Designing a minibinder against a Brevibacterium cupin protein

The site on this cupin domain-containing protein from Brevibacterium aurantiacum poses a problem of mixed chemistry: its strands and loops set charged arginines beside nonpolar leucines and prolines. The starting binder is a three-helix protein of 63 residues. All structures and binding effects here are computed, not measured.

Target sequence: MTSSTPTNVPPNADEANEANEANEANEANDSDFVLLAGGLAELATQNPVRDGSVSPHRTYSGEHVRIRHLAFDAGVVLAEHSAPRPVVIIVVEGEVLFTVGTDTHRLSAGAVLHLDQGISHSVTAVETSRLVLTLVV

Starting binder: GIYGPFAMLYAQSALRDLPPEQRERGMREAARAVERAERRTRDDEVVERAVERVVARVLERYR

The predicted pose of the binder on its target:
């Protein structure tokens, strides 16, 4: 059964916006190649680290994969959550503590891992860090 | 829901400079937007964009 109580927001506005976003997310890319970032300097320009926070960036959304980039200030914790899709995570800068279940892994730049959809995990940045996430569509 | 984690992180980041009461109110609105969107789609990016619209309205309200 759906949620029982709608807000006083017109349904047509929300539905139109959601449909437009779905069309944008599902539109075919008309190029065989796109350079998303040439290196760490460009990643930092696209998604600067912000004090005391995790800064997210929607780097790419294609038909088959989506790329996200998380920038962590030193010491910041991304609380336990699960991925909505299978995901490959690469530490591209810095160092993090990656916790899954009772296991904590200390991962430095160059580390690569995979999580299935729904696997809960948390991340603590030991220093300023960047993770690039590739989600399977 | 499982489709909202990036969306909620986006909301947290975007609302970070609001005073605490306004930030808390905005985060509740973002959470409700996730719930509404998740009833209509299984696509996490659609959920993310729905939350972006709500966050934009919250920021405009407190300009």
């Amino acid at each position: 059964m759906t949620s029982s109580t709608p807000t006083n927001v017109p349904p047509n506005a929300d539905e139109a916006n959601e449909a437009n976003e779905a069309n944008e997310a599902n539109e075919a890319n008309d190029s065989d190649f796109v350079l998303l970032a040439g290196g760490l300097a460009e990643l930092a320009t696209q998604n600067p680290v912000r004090d005391g926070s995790v800064s997210p960036h929607r780097t790419y959304s294609g038909e088959h994969v989506r790329i996200r980039h998380l920038a962590f200030d030193a010491g910041v914790v991304l609380a336990e959550h699960s991925a909505p899709r299978p995901v490959v995570i690469i530490v591209v800068e810095g160092e993090v503590l990656f916790t899954v279940g009772t296991d904590t892994h200390r991962l430095s730049a160059g580390a690569v891992l995979h999580l299935d959809q729904g696997i809960s995990h948390s991340v603590t940045a030991v220093e300023t860090s960047r993770l690039v996430l590739t989600l399977v569509v | 829901g499982i489709y909202g984690p990036f969306a909620m992180l986006y909301a947290q980041s975007a609302l970070r400079d609001l005073p605490p009461e306004q930030r808390e109110r905005g985060m509740r609105e973002a959470a409700r937007a996730v719930e509404r969107a998740e009833r209509r789609t299984r696509d996490d990016e659609v959920v993310e964009r729905a939350v972006e619209r709500v966050v934009a309205r919250v920021l405009e309200r407190y300009r």

Each mutant is made from and compared with the baseline, the best design so far. Residues belong to the binder unless marked as the target's.

The first mutant combines D44A and R53L in helix 3. D44 forms salt bridges with target R66 and R85, and R53 with target E21. The pair is predicted to be strongly damaging. A44 merely rests against target R66 and L53 makes no lasting contact, so lost charge pairing is the likely cause.

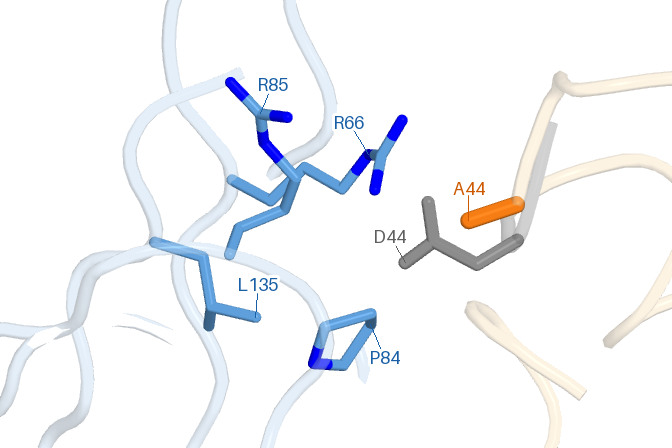
D44A near target R66 and R85, with the old side chain gray, the new one orange and target residues blue. Here and below, any dashes link polar atoms that lie close in one sampled model; the text goes by what most predictions agree on, which may be fewer bonds.

R36E and R39E alter helix 2 residues with little or no target contact, while D44P replaces the same bridging aspartate. The result is computed to be highly unfavorable. The binder shifts, and P44 touches only target P84. Proline's inability to pair with arginine probably contributes.

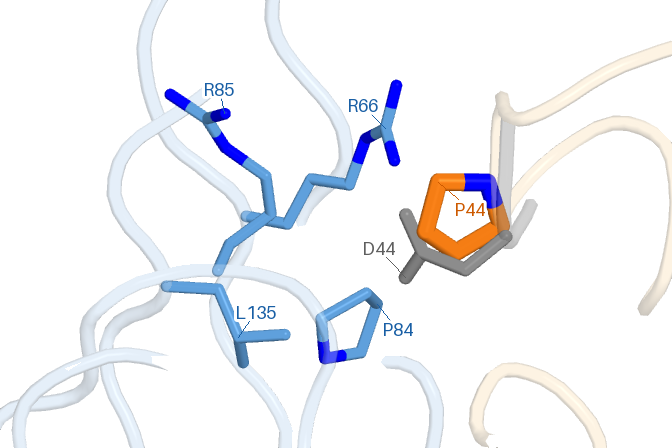
D44P beside target R66, P84 and R85.

F6W enlarges a helix 1 ring lying on target P56, H57, R68 and L70, while R16Q and R49W remove positive charges near target R50 and R58, respectively. These mutations are predicted to be tolerated, with no clear gain, and are not kept. The binder shifts and new salt bridges form, but W6 retains the same partners, suggesting room for a larger aromatic ring.

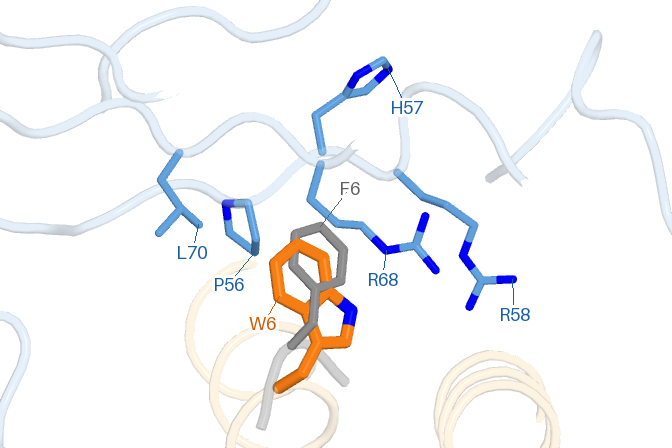
F6W among target P56, H57, R68 and L70.

L9F replaces a helix 1 leucine touching target V54, P56 and L78, and R49Y a helix 3 arginine against target E21 and R58. This mutant is predicted to bind more tightly and becomes the baseline. F9 meets target L78 and H81, while Y49 lies against target R58, which gains a salt bridge to E45. Relief of charge repulsion may help, although the mutant containing R49W also removes that charge and shows no gain.

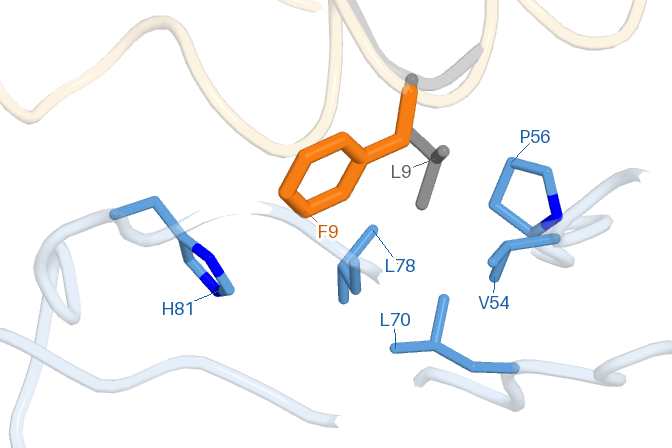
L9F near target V54, P56, L78 and H81.

P5W replaces a helix 1 proline touching target H81, F9L removes the ring on target L78 and H81, and V46A trims a residue now without steady contact. The combination is computed to be favorable, and all three carry forward. W5 spans target H81, A83 and L133, while the restored L9 regains target V54 and P56. Broader nonpolar packing plausibly explains the gain.

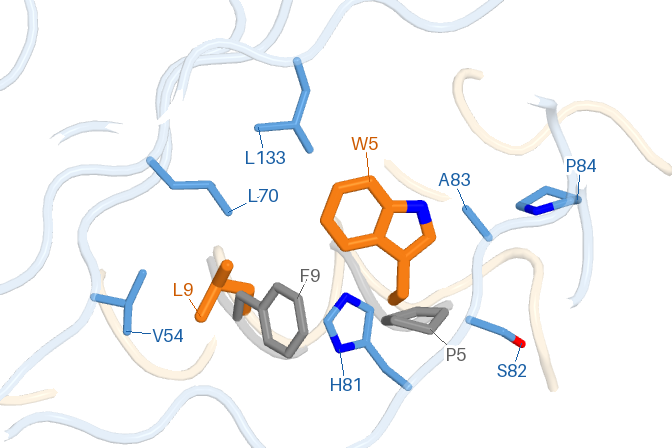
F9L and P5W near target V54, L70, H81 and L133.

R16K changes the arginine beside target R50. With it, D43Q neutralizes a loop acid paired with target R66 and R85, and E45H a helix 3 acid paired with target R58, R66 and R68. Much weaker binding is predicted. The binder moves, and although K16 hydrogen-bonds to the backbone of target D51, Q43 and H45 largely disengage, probably for lack of negative charge.

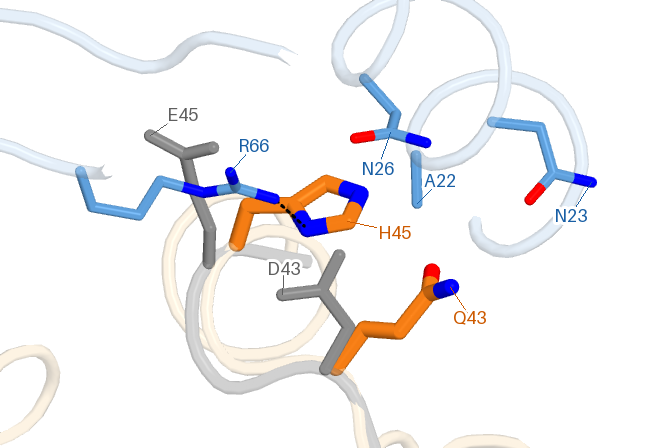
E45H and D43Q near target A22 and R66, with the old binder overlaid on the new pose.

R16E reverses the charge facing target R50, while D43S removes the acid bridging target R66 and R85. Together they are predicted to be severely damaging. E16 does pair with target R50, but S43 has no stable partner, suggesting that the new bridge cannot replace those lost.

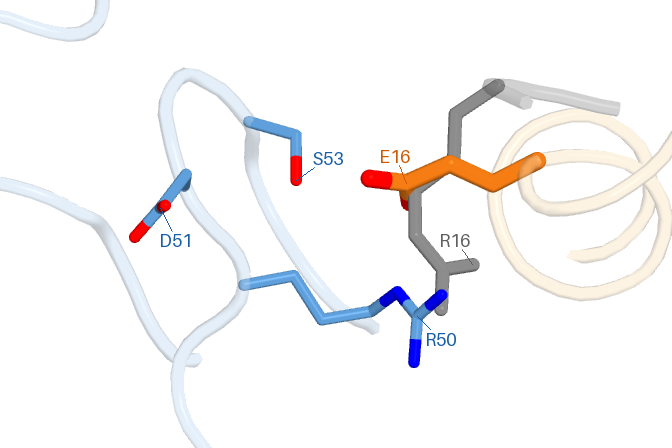
R16E beside target R50, D51 and S53.

F6M removes the ring on target P56, H57, R58 and R68, Y10H replaces a tyrosine grazing target P56, and E48D shortens an acid bridging target R58 and R68. The set is computed to be very unfavorable. In a shifted pose, H10 hydrogen-bonds to target R58, but M6 touches only target R68 and L70, and D48 pairs only with target R58. Both ring shape and acid reach may matter.

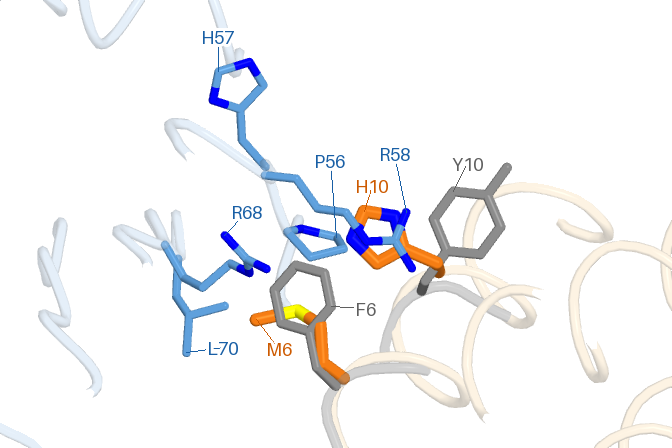
F6M and Y10H near target P56, R58, R68 and L70.

L9Q makes polar a leucine nestled among target V54, P56, L70 and L78, while E45L and E48S remove acids that share target R58 and R68. This mutant is predicted to bind far more weakly. No reliable pose emerges, so new contacts cannot explain the result.

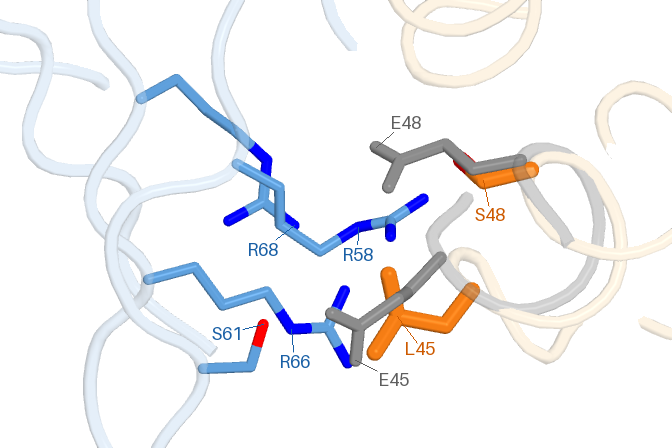
E45L and E48S near target R58, R66 and R68, with the mutant overlaid on the earlier design's pose.

E45P and E48D alter the same two arginine-binding glutamates. The computed effect is strongly unfavorable. The binder shifts, leaving P45 against target R66 and D48 paired only with target R68. A thinner salt-bridge network is the likely reason, and aspartate again seems too short to span both arginines.

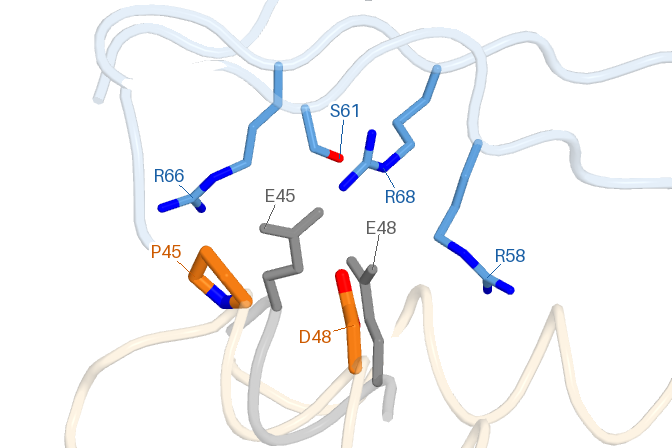
E45P and E48D beside target R58, S61, R66 and R68.

I2V shortens a loop residue on target P84, F6I replaces the ring beside target P56 and R68, and E48R reverses the charge facing target R58 and R68. The trio is predicted to be highly damaging. The binder cannot be placed with confidence, so repulsion between arginines remains only a plausible explanation.

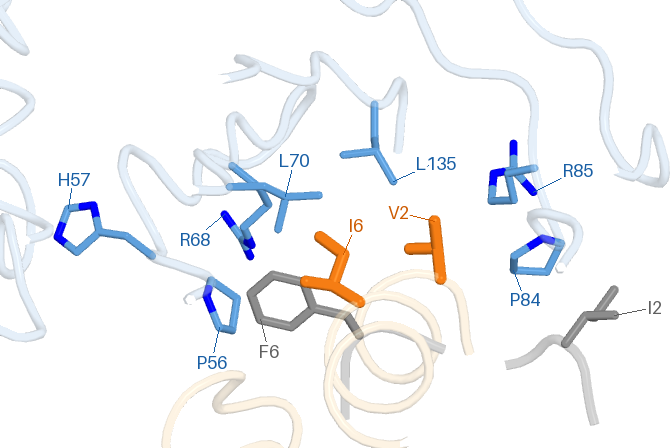
F6I and I2V near target P56, R68, L70 and P84.

Y3A removes a loop tyrosine resting on target P84, and E45A the acid that engages target R58, S61, R66 and R68. Binding is predicted to be far weaker. A3 loses contact, A45 only brushes target R58, and L9 and S13 slip off target P56. The removed side chains may help hold the binder in register.

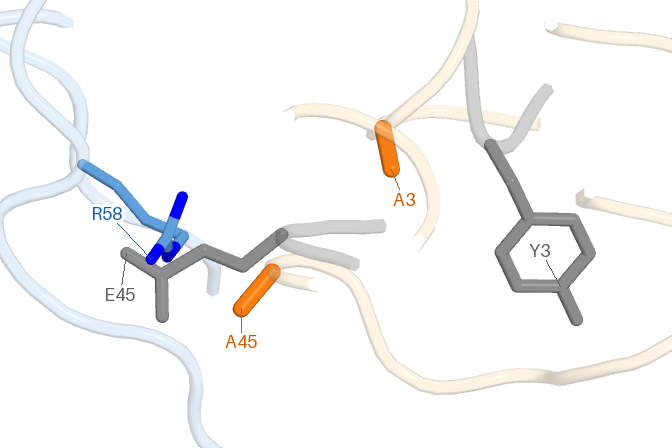
E45A and Y3A with target R58, the old binder overlaid on the new pose.

D44F, E45R and E52M replace helix 3 acids that together pair with target R58, R66, R68 and R85. This is computed to be very unfavorable. In the altered pose, F44 reaches target L135 and V137, but R45 sits near the like charge of target R66, and D43 loses its bridges. Added packing apparently cannot offset the charge mismatch.

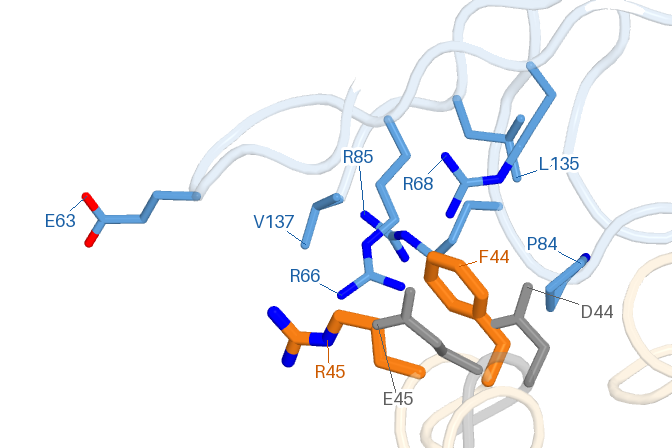
D44F and E45R among target R66, R85, L135 and V137.

W5L shrinks the residue spanning target H81, A83 and L133, and S13D replaces a helix 1 serine on target P56. The mutations are predicted to be strongly damaging. D13 pairs with target R50, but the binder moves, L5 touches only target L78 and H81, and F6 leaves target P56 and H57. Leucine may be too small to stand in for tryptophan.

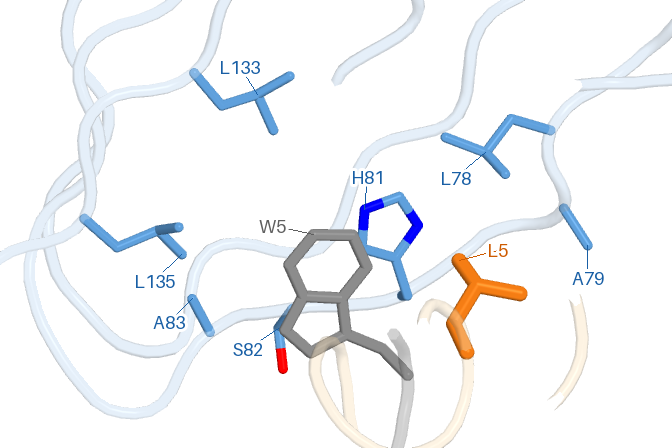
W5L near target L78, H81, A83 and L133.

I2E and Y10E put acids in place of residues that touch target P84 and graze target P56, respectively, while Q12A trims a side chain with no steady partner. The set is predicted to be advantageous and becomes the baseline. E2 hydrogen-bonds to target S82, and E10 takes over the salt bridge to target R58 from E48. Either new polar contact could underlie the gain.

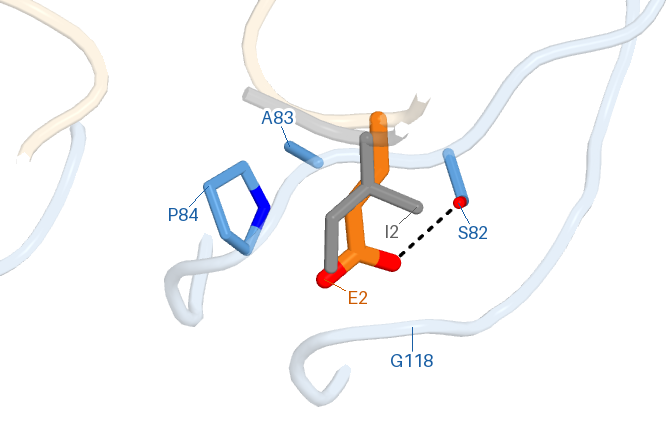
I2E beside target S82, A83 and P84.

W5Y changes the ring now on target L70, H81 and L133, E10L removes the acid paired with target R58, and D44Y the one paired with target R66 and R85. This mutant is predicted to bind more weakly. Y5 hydrogen-bonds to target H81 but misses target L133. L10 and Y44 pack without salt bridges, and Y44 hydrogen-bonds to the backbone of target V136, perhaps compensating in part.

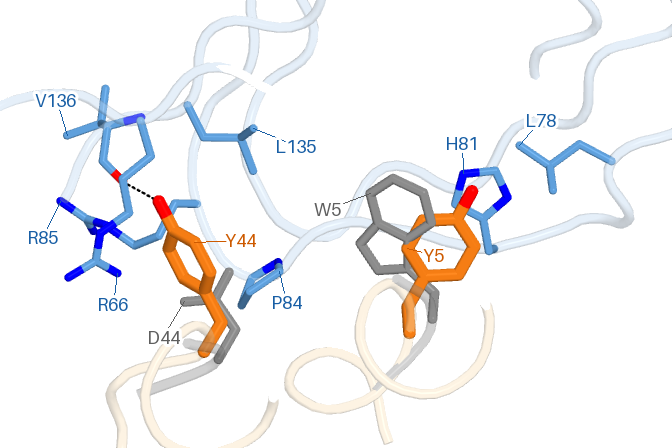
D44Y and W5Y near target R66, H81, R85 and V136.

E2P removes the glutamate bonded to target S82, P19L changes a loop residue without steady contact, and D44P replaces the partner of target R66 and R85. The outcome is computed to be highly unfavorable. P2 scarcely reaches target S82, P44 touches only target P84, and D43 and E45 also lose salt bridges. These polar losses probably add up.

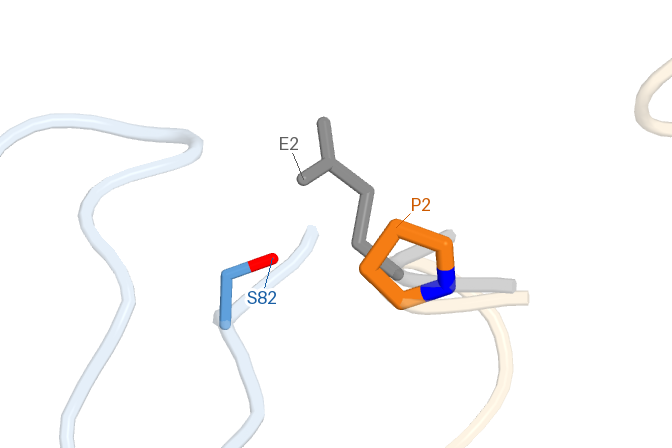
E2P beside target S82, with the old binder overlaid on the new pose.

The best design carries I2E, P5W, Y10E, Q12A, V46A and R49Y. It is predicted to bind far more tightly than the start, with a confidently modelled interface.

Final binder: GEYGWFAMLEAASALRDLPPEQRERGMREAARAVERAERRTRDDEAVEYAVERVVARVLERYR

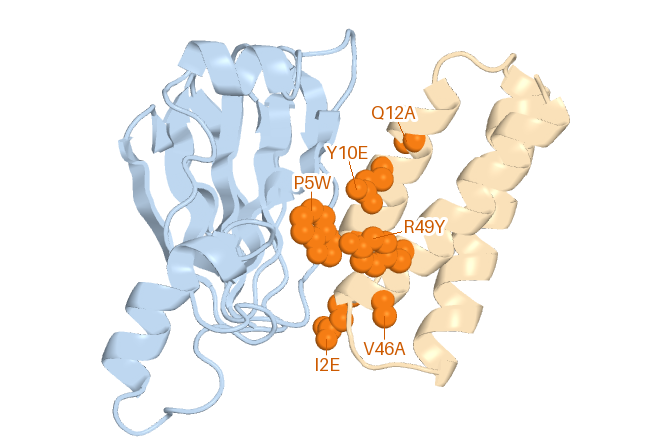
The final complex, with the target pale blue, the binder pale orange and side chains that differ from the start as orange spheres.

Because every mutant combines mutations, preferences at single positions are inferences. Above all, the predictions favor acids facing target R58, R66, R68 and R85: aspartates at binder positions 43 and 44 and glutamates at 45 and 48, supported by E10 and E52. Beside these, they favor a large ring at 5 reaching target H81 and L133, an aromatic at 6 over target P56 and L70, and a nonpolar residue at 9 against target L78. A hydrogen-bonding glutamate at 2 and an uncharged tyrosine at 49 also fit. They disfavor neutralizing, shortening or reversing the central acids and shrinking the helix 1 rings, even in exchange for extra packing or a salt bridge to target R50.